The target is a cation transport ATPase from Halobacteroides halobius, possibly just one domain of it: MINSCLGGVKLETANFKVKGITSPQAKSSIESALNKLEGVSQAKFNLKQERQGQVNVKFDKQKTKLKDLKTEVRATGYEVS

The starting design was an 80-residue minibinder: SLSAEEQNAILSRRVAIILKQVEGKSLKELKKLKKQYEKIKPEMRKLIPKMGKKKAEKAKQETKDTEEYFDSLIEIKKNQ

Predicted structure:
């Protein structure tokens, strides 16, 4: 097993679209909310179109799930498919 | 006289007006809007050391967010 993460934990990567981006605070809000979740080691948001962006999250799937990541972003106030 | 926090709120309102104008704009128009923001930014930064700690941290984050947002919008338009 090849580990590229801290403490030998195998990190998974999630990649999903986020819509409803109409203000500059979206990036910091989404990243802060995701980085507070247990098992998330890195969360990045990049705006891709005027109202829409993409989230990339590195996480320990034993502590959090893709569904939980998406739910957290929705709770911050954005649309996730 | 206005506190640093009150002065920052007034400047933040002016930035919000600029930000409302970004939708559907061309690259040239976005750069012009960013230039308008860049005239306000130094005045907001001068206020940050005069604010309470919580509000100073919020203002720093808002400045960073606004700069990154303009840069992202401009980059998107460069690639269209």
């Amino acid at each position: 097993m090849i580990n590229s993460c801290l403490g030998g934990v195998k990190l998974e990567t999630a990649n999903f679209k986020v819509k409803g981006i109409t203000s500059p605070q979206a990036k910091s809000s989404i990243e802060s909310a995701l980085n507070k979740l247990e098992g998330v080691s890195q969360a990045k948001f990049n705006l891709k179109q005027e109202r829409q962006g993409q989230v990339n999250v590195k996480f320990d799937k034993q502590k959090t799930k893709l569904k939980d990541l998406k739910t957290e972003v929705r709770a911050t106030g954005y649309e996730v498919s | 006289s206005l506190s640093a926090e009150e002065q920052n709120a007034i400047l933040s309102r002016r930035v919000a007006i600029i930000l409302k104008q970004v939708e559907g704009k061309s690259l040239k128009e976005l750069k012009k809007l960013k230039k308008q923001y860049e005239k306000i930014k130094p005045e907001m930064r001068k206020l940050i050391p005069k604010m309470g700690k919580k509000k100073a941290e919020k203002a720093k984050q808002e400045t960073k967010d606004t700069e990154e947002y303009f840069d992202s919008l401009i980059e998107i338009k460069k690639n269209q």

The site took in target loop residues T22, S23, P24, E50 and R51, helical residues Q25, K27 and S28, and strand residues L47, K48 and Q49. The binder covered it mainly with helix 3. There D65 lay against target P24 and hydrogen-bonded to S28, Y69 spanned target S23, P24 and L47, and S72, L73 and I76 gathered around target L47, with I76 also reaching K48 and Q49. Binder L19, from helix 1, rested on target P24. In the loop after that helix, E23 formed a salt bridge with target R51, and the G24 backbone hydrogen-bonded to target E50.

Every structure and every change in binding described here was computed, not measured. All swaps were made in the binder.

## Mutant 1: E23P and T66S

E23P with T66S left predicted binding about where it was. Proline gave up the salt bridge to target R51 and only grazed E50, while position 66 stayed at the fringe of target P24. Binder K77 picked up a salt bridge to target E50, which may have offset the one lost. The starting design remained the current lead.

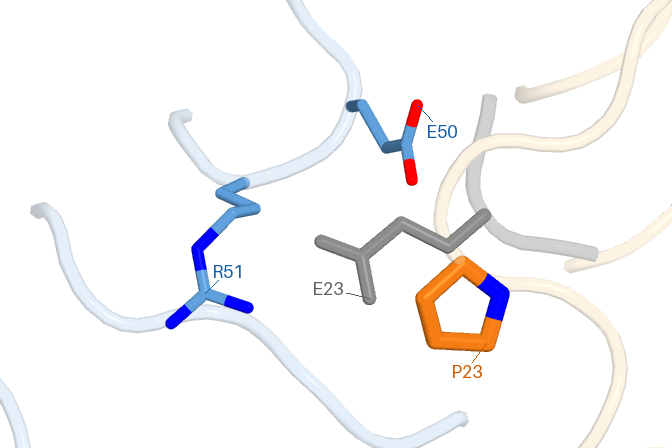
E23P near target E50 and R51, with the old side chain in gray, the new one in orange and target residues in blue. Throughout, dashed lines are the polar contacts of just the one model drawn; only those that persist from model to model count as bonds in the text.

## Mutant 2: Q61S and I76Y

Combining Q61S and I76Y brought a large predicted loss, and the model could not place the binder with confidence. Q61 had only brushed target S28, whereas I76 had fitted against L47, K48 and Q49. A tyrosine ring too bulky for that spot seemed the likelier cause, though the swaps were not separated.

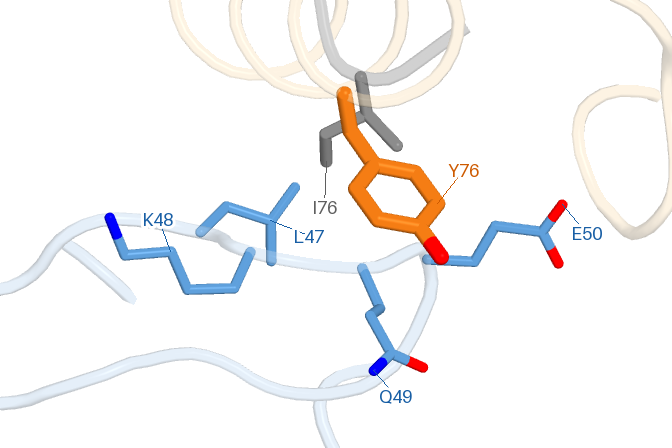
I76Y beside target L47, K48, Q49 and E50.

## Mutant 3: E23H and S72A

With E23H and S72A, the binder was more likely to bind, by the model. Where glutamate had offered a salt bridge, histidine lay against target T22, E50 and R51 and hydrogen-bonded to R51. Alanine kept the contact with target L47, and shedding a hydroxyl plausibly suited that nonpolar neighbor. The bridge from binder K77 to target E50 also reappeared. Either swap could have supplied the gain, and both were carried into the new lead.

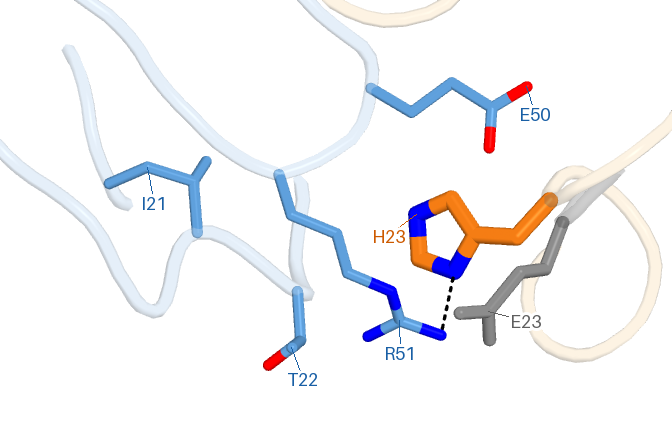
E23H among target I21, T22, E50 and R51.

## Mutant 4: L73H and I76D

L73H plus I76D made binding far less likely in the model, which found no reliable arrangement for the complex. Both original side chains had covered target L47. Putting a polar ring and a carboxylate there probably spoiled a hydrophobic patch, and the aspartate may also have been repelled by nearby target E50.

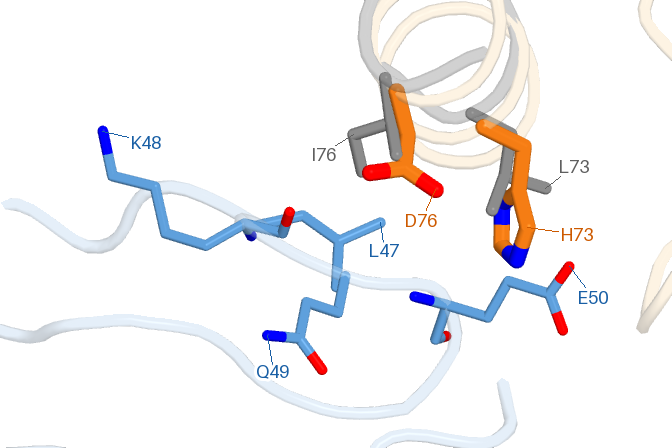
I76D and L73H, laid onto the earlier design's pose, with target L47, K48, Q49 and E50.

## Mutant 5: K25Y and Y69L

A large predicted loss followed K25Y and Y69L. No dependable pose emerged, so the new contacts could not be read. Loop residue K25 had hardly reached target E50, but Y69 had stretched across S23, P24 and L47. Leucine may have been too short to do the same, although the new loop tyrosine could have contributed.

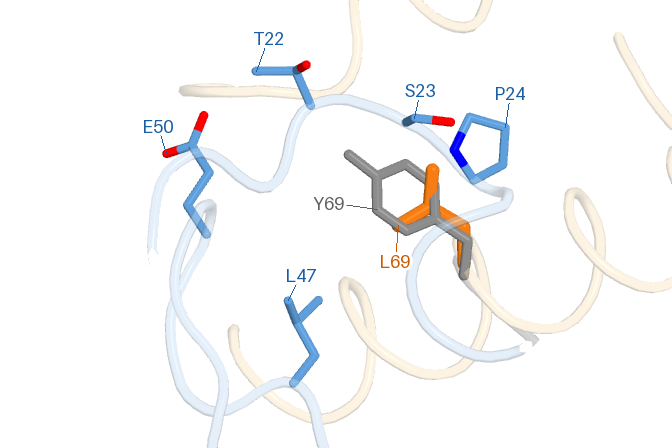
Y69L facing target T22, S23, P24, L47 and E50.

## Mutant 6: L19A and K77E

The mutant carrying L19A and K77E was less likely to bind, by the model. Alanine still met target P24, but had less surface to offer than leucine. The charge reversal at 77, in helix 3, removed the salt bridge to target E50 and left no stable contact, as one would expect of neighboring acids. Binder H23 also shifted its hydrogen bond from target R51 to E50. Either swap could have been costly.

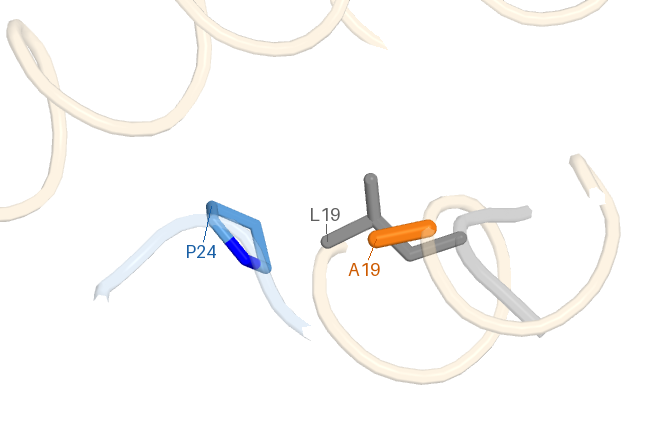
L19A next to target P24.

## Mutant 7: Y69F and A72Q

Y69F together with A72Q gave a large predicted loss. The contacts explained little of it: phenylalanine still covered target S23, P24 and L47, glutamine still met L47, and the visible casualty was the contact between binder H23 and target T22. The missing tyrosine hydroxyl or the longer, polar side chain at 72 might have been responsible.

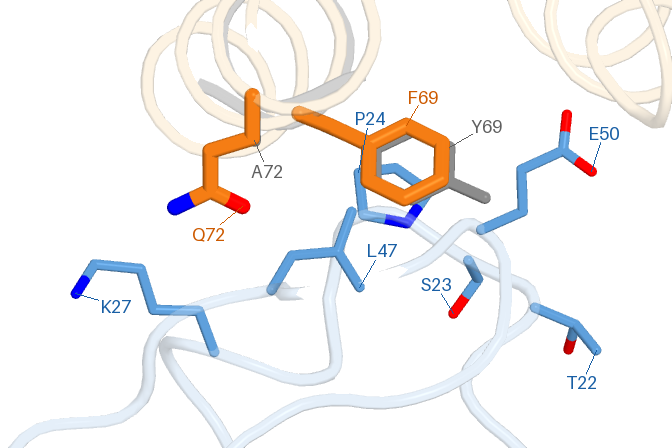
Y69F and A72Q with target T22, S23, P24, K27, L47 and E50.

## Mutant 8: T66S and I76V

The model saw essentially no change in binding from T66S and I76V. Position 66 stayed peripheral, and valine kept isoleucine's contacts with target L47, K48 and Q49. Binder L73 gained a contact with target E50, while Y69 lost its contact with L47. A smaller branched hydrophobe thus appeared acceptable at 76, but the current lead was kept.

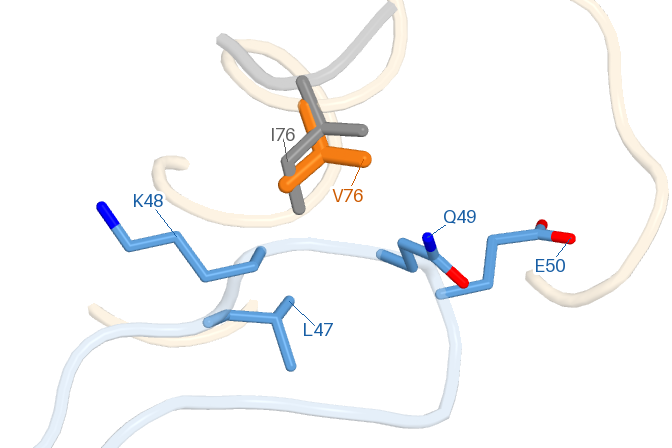
I76V alongside target L47, K48, Q49 and E50.

## Mutant 9: L19I and E68A

L19I and E68A came out as a predicted loss. Isoleucine still rested on target P24, but binder H23 slipped away from T22, perhaps because the different branching nudged the adjoining loop. In helix 3, alanine gave up the faint contact E68 had made with target K27, and with it any attraction between their opposite charges. The two effects could not be disentangled.

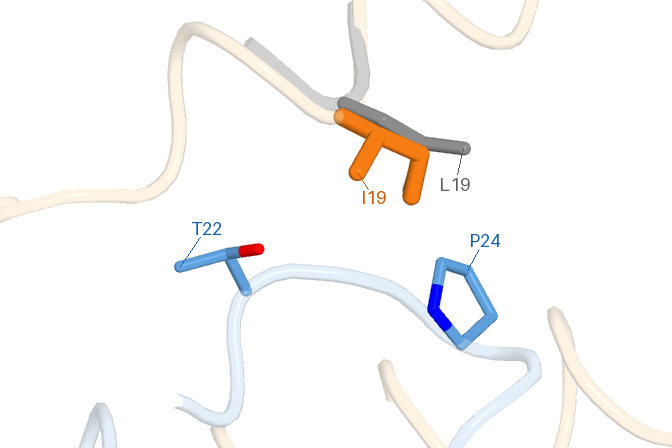
L19I near target T22 and P24.

## Mutant 10: G24Y and Y69G

After G24Y and Y69G, the binder was much less likely to bind, by the model, and had no well-defined position on the target. Glycine at 69 removed the ring covering target S23, P24 and L47, and probably weakened helix 3. Tyrosine at 24 may also have strained the loop whose backbone had bonded to target E50.

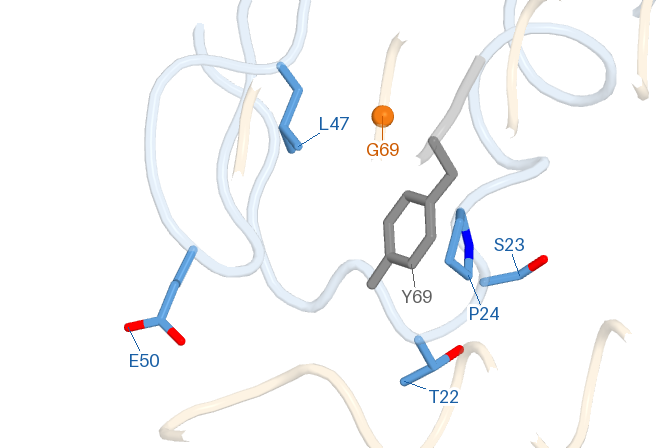
Y69G opposite target T22, S23, P24, L47 and E50.

## Mutant 11: T66M and K77H

Predicted binding held level with T66M and K77H. Methionine made fuller contact with target P24 than threonine had. Histidine exchanged the salt bridge to target E50 for a hydrogen bond and close packing, and binder L73 reached E50 as well. The added contacts may simply have balanced the lost charge pairing, and neither swap was carried forward.

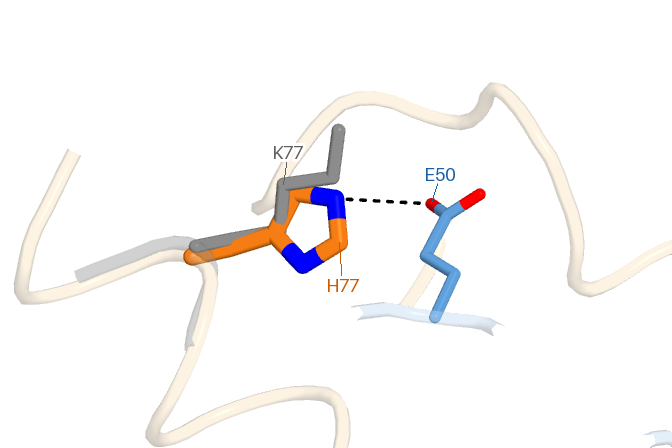
K77H beside target E50.

## Mutant 12: D65E and Y69F

Pairing D65E with Y69F produced a large predicted loss. Like the aspartate in the current lead, glutamate touched target P24 and Q25 and hydrogen-bonded to S28. Phenylalanine kept tyrosine's partners, yet binder H23 again lost target T22. Two heavy losses sharing Y69F suggested that the hydroxyl mattered, but the contacts did not show why, and that swap was never made alone.

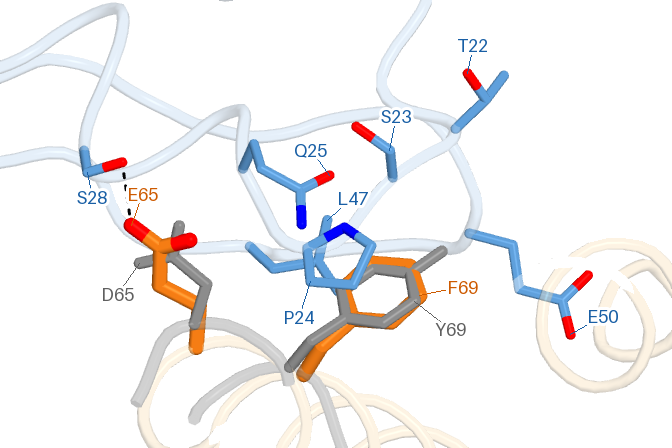
Y69F and D65E with target T22, S23, P24, Q25, S28, L47 and E50.

## Mutant 13: Q61H and L73E

Q61H with L73E left the binder far less likely to bind, by the model, and its placement was uncertain. Q61 had been marginal, at the edge of target S28, so suspicion fell mainly on L73E. It put a negative charge where leucine had covered target L47, and close to the acidic E50.

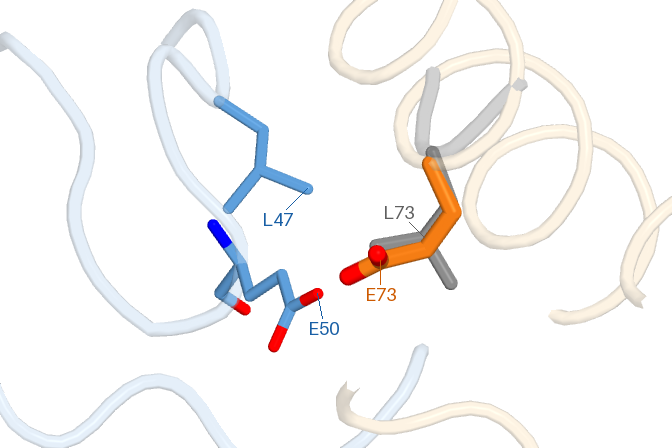
L73E, laid onto the earlier design's pose, with target L47 and E50.

## Mutant 14: H23L and K25R

H23L and K25R delivered a predicted gain. Leucine kept the contacts with target T22 and E50 while giving up R51, hydrogen bond included. Arginine, like the lysine before it, only skimmed target E50, and binder L73 now leaned on E50 too. Nonpolar packing at 23 may have been worth more than an exposed hydrogen bond, though arginine could have helped near the acid. With both swaps, this mutant became the current lead.

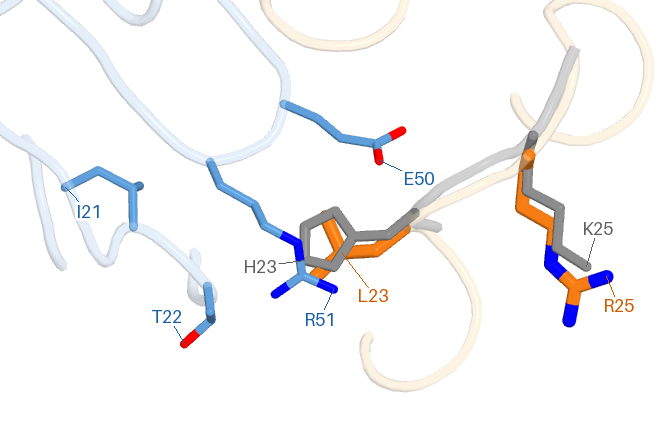
H23L and K25R near target I21, T22, E50 and R51.

## Mutant 15: L19A and K77R

Binding became less likely, by the model, with L19A and K77R. Arginine preserved the salt bridge to target E50, and alanine still touched P24. Binder L23 gained a contact with target R51, but L73 lost E50. Since L19A had now accompanied a loss whether the bridge survived or not, thinner coverage of P24 was the simplest reading.

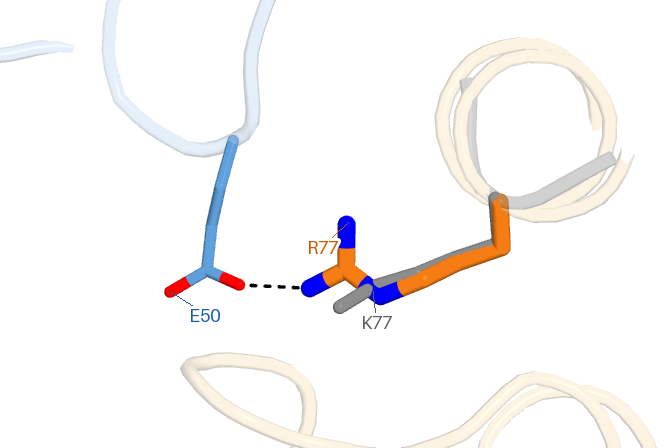
K77R next to target E50.

## Mutant 16: A72R and L73F

For A72R and L73F, the predicted loss was large. Arginine stayed against target L47 and added a hydrogen bond to its backbone, while phenylalanine kept leucine's contacts with L47 and E50. The contacts alone therefore did not explain the result. Enlarging two adjacent side chains may have crowded the spot where helix 3 met the strand.

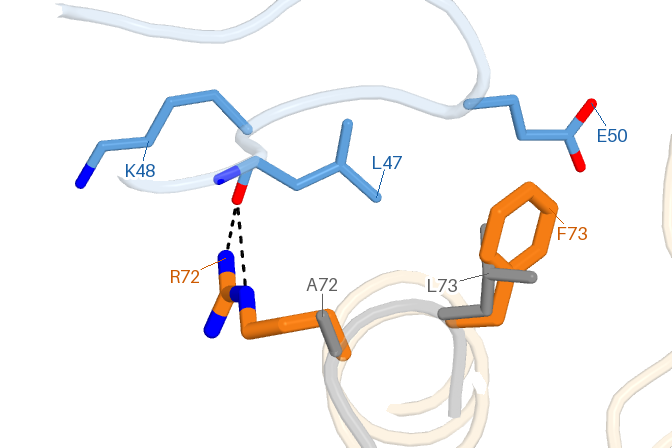
L73F and A72R against target L47, K48 and E50.

## Mutant 17: L23S and G24H

The loop swaps L23S and G24H led to a predicted loss. Serine hydrogen-bonded to target E50 but gave up leucine's packing against T22 and E50. Histidine retained the backbone hydrogen bond at 24, while binder K77 lost its salt bridge to target E50. A small polar residue seemed a poor substitute at 23, though replacing glycine may also have hurt.

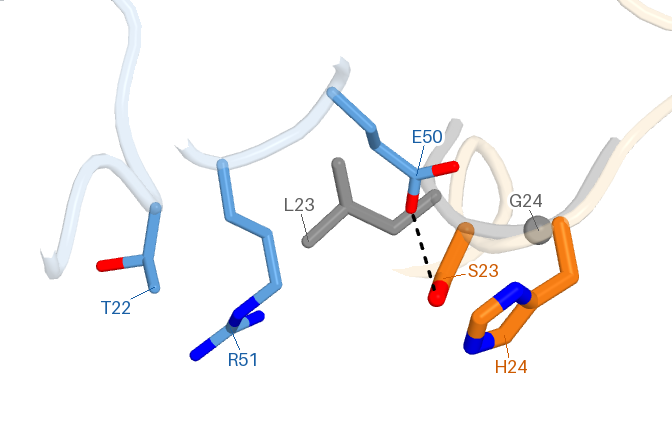
L23S and G24H with target T22, E50 and R51.

## Mutant 18: G24H and Q61N

G24H with Q61N was less likely to bind than the current lead, by the model. The backbone bond to target E50 again survived, and asparagine lost only glutamine's glancing contact with target S28. With so little changed at the interface, the recurring G24H was the main suspect, perhaps because the loop needed a backbone shape that glycine adopts most easily.

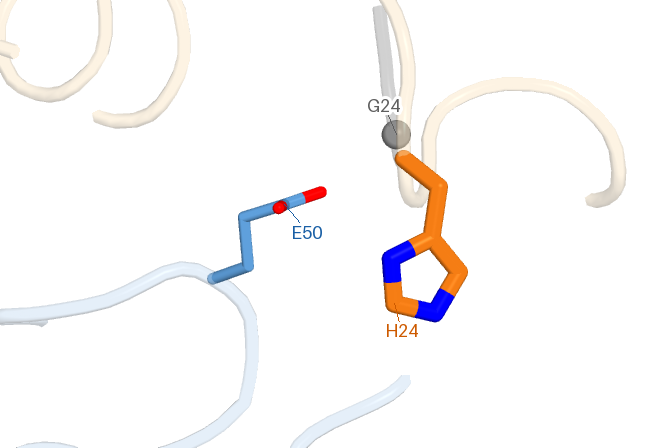
G24H beside target E50.

## The final design

Mutant 14 was the best overall. It differed from the start by E23L, K25R and S72A, was more likely to bind by the model, and had a confidently predicted interface.

Its sequence was: SLSAEEQNAILSRRVAIILKQVLGRSLKELKKLKKQYEKIKPEMRKLIPKMGKKKAEKAKQETKDTEEYFDALIEIKKNQ

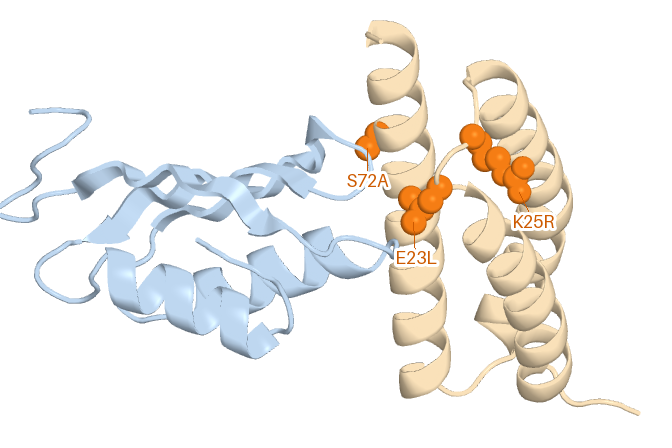
The whole final complex, with the target in pale blue, the binder in pale orange and side chains that differ from the start as orange spheres.

## What this target wants from a binder

Swaps always came in pairs, so preferences at single positions remain inferences. The predictions favored compact, nonpolar coverage of target L47: alanine at binder position 72, leucine at 73, and isoleucine or valine at 76. Every mutant that put a charge or a much bulkier side chain at these positions suffered a large predicted loss.

Around target P24, the predictions favored keeping binder L19, D65 with its hydrogen bond to target S28, and especially Y69. All replacements of that tyrosine, even phenylalanine, accompanied large predicted losses. Position 66 was more forgiving, accepting serine or methionine.

Near target T22 and E50, the favored binder loop had leucine at 23, glycine at 24 with its backbone bonded to E50, and arginine at 25, whose own contribution was unclear. Position 77 appeared to suit lysine or histidine as a partner for E50, and an acid there looked best avoided. Contact with target R51 seemed dispensable, and an added hydrogen bond was no guarantee of a predicted gain.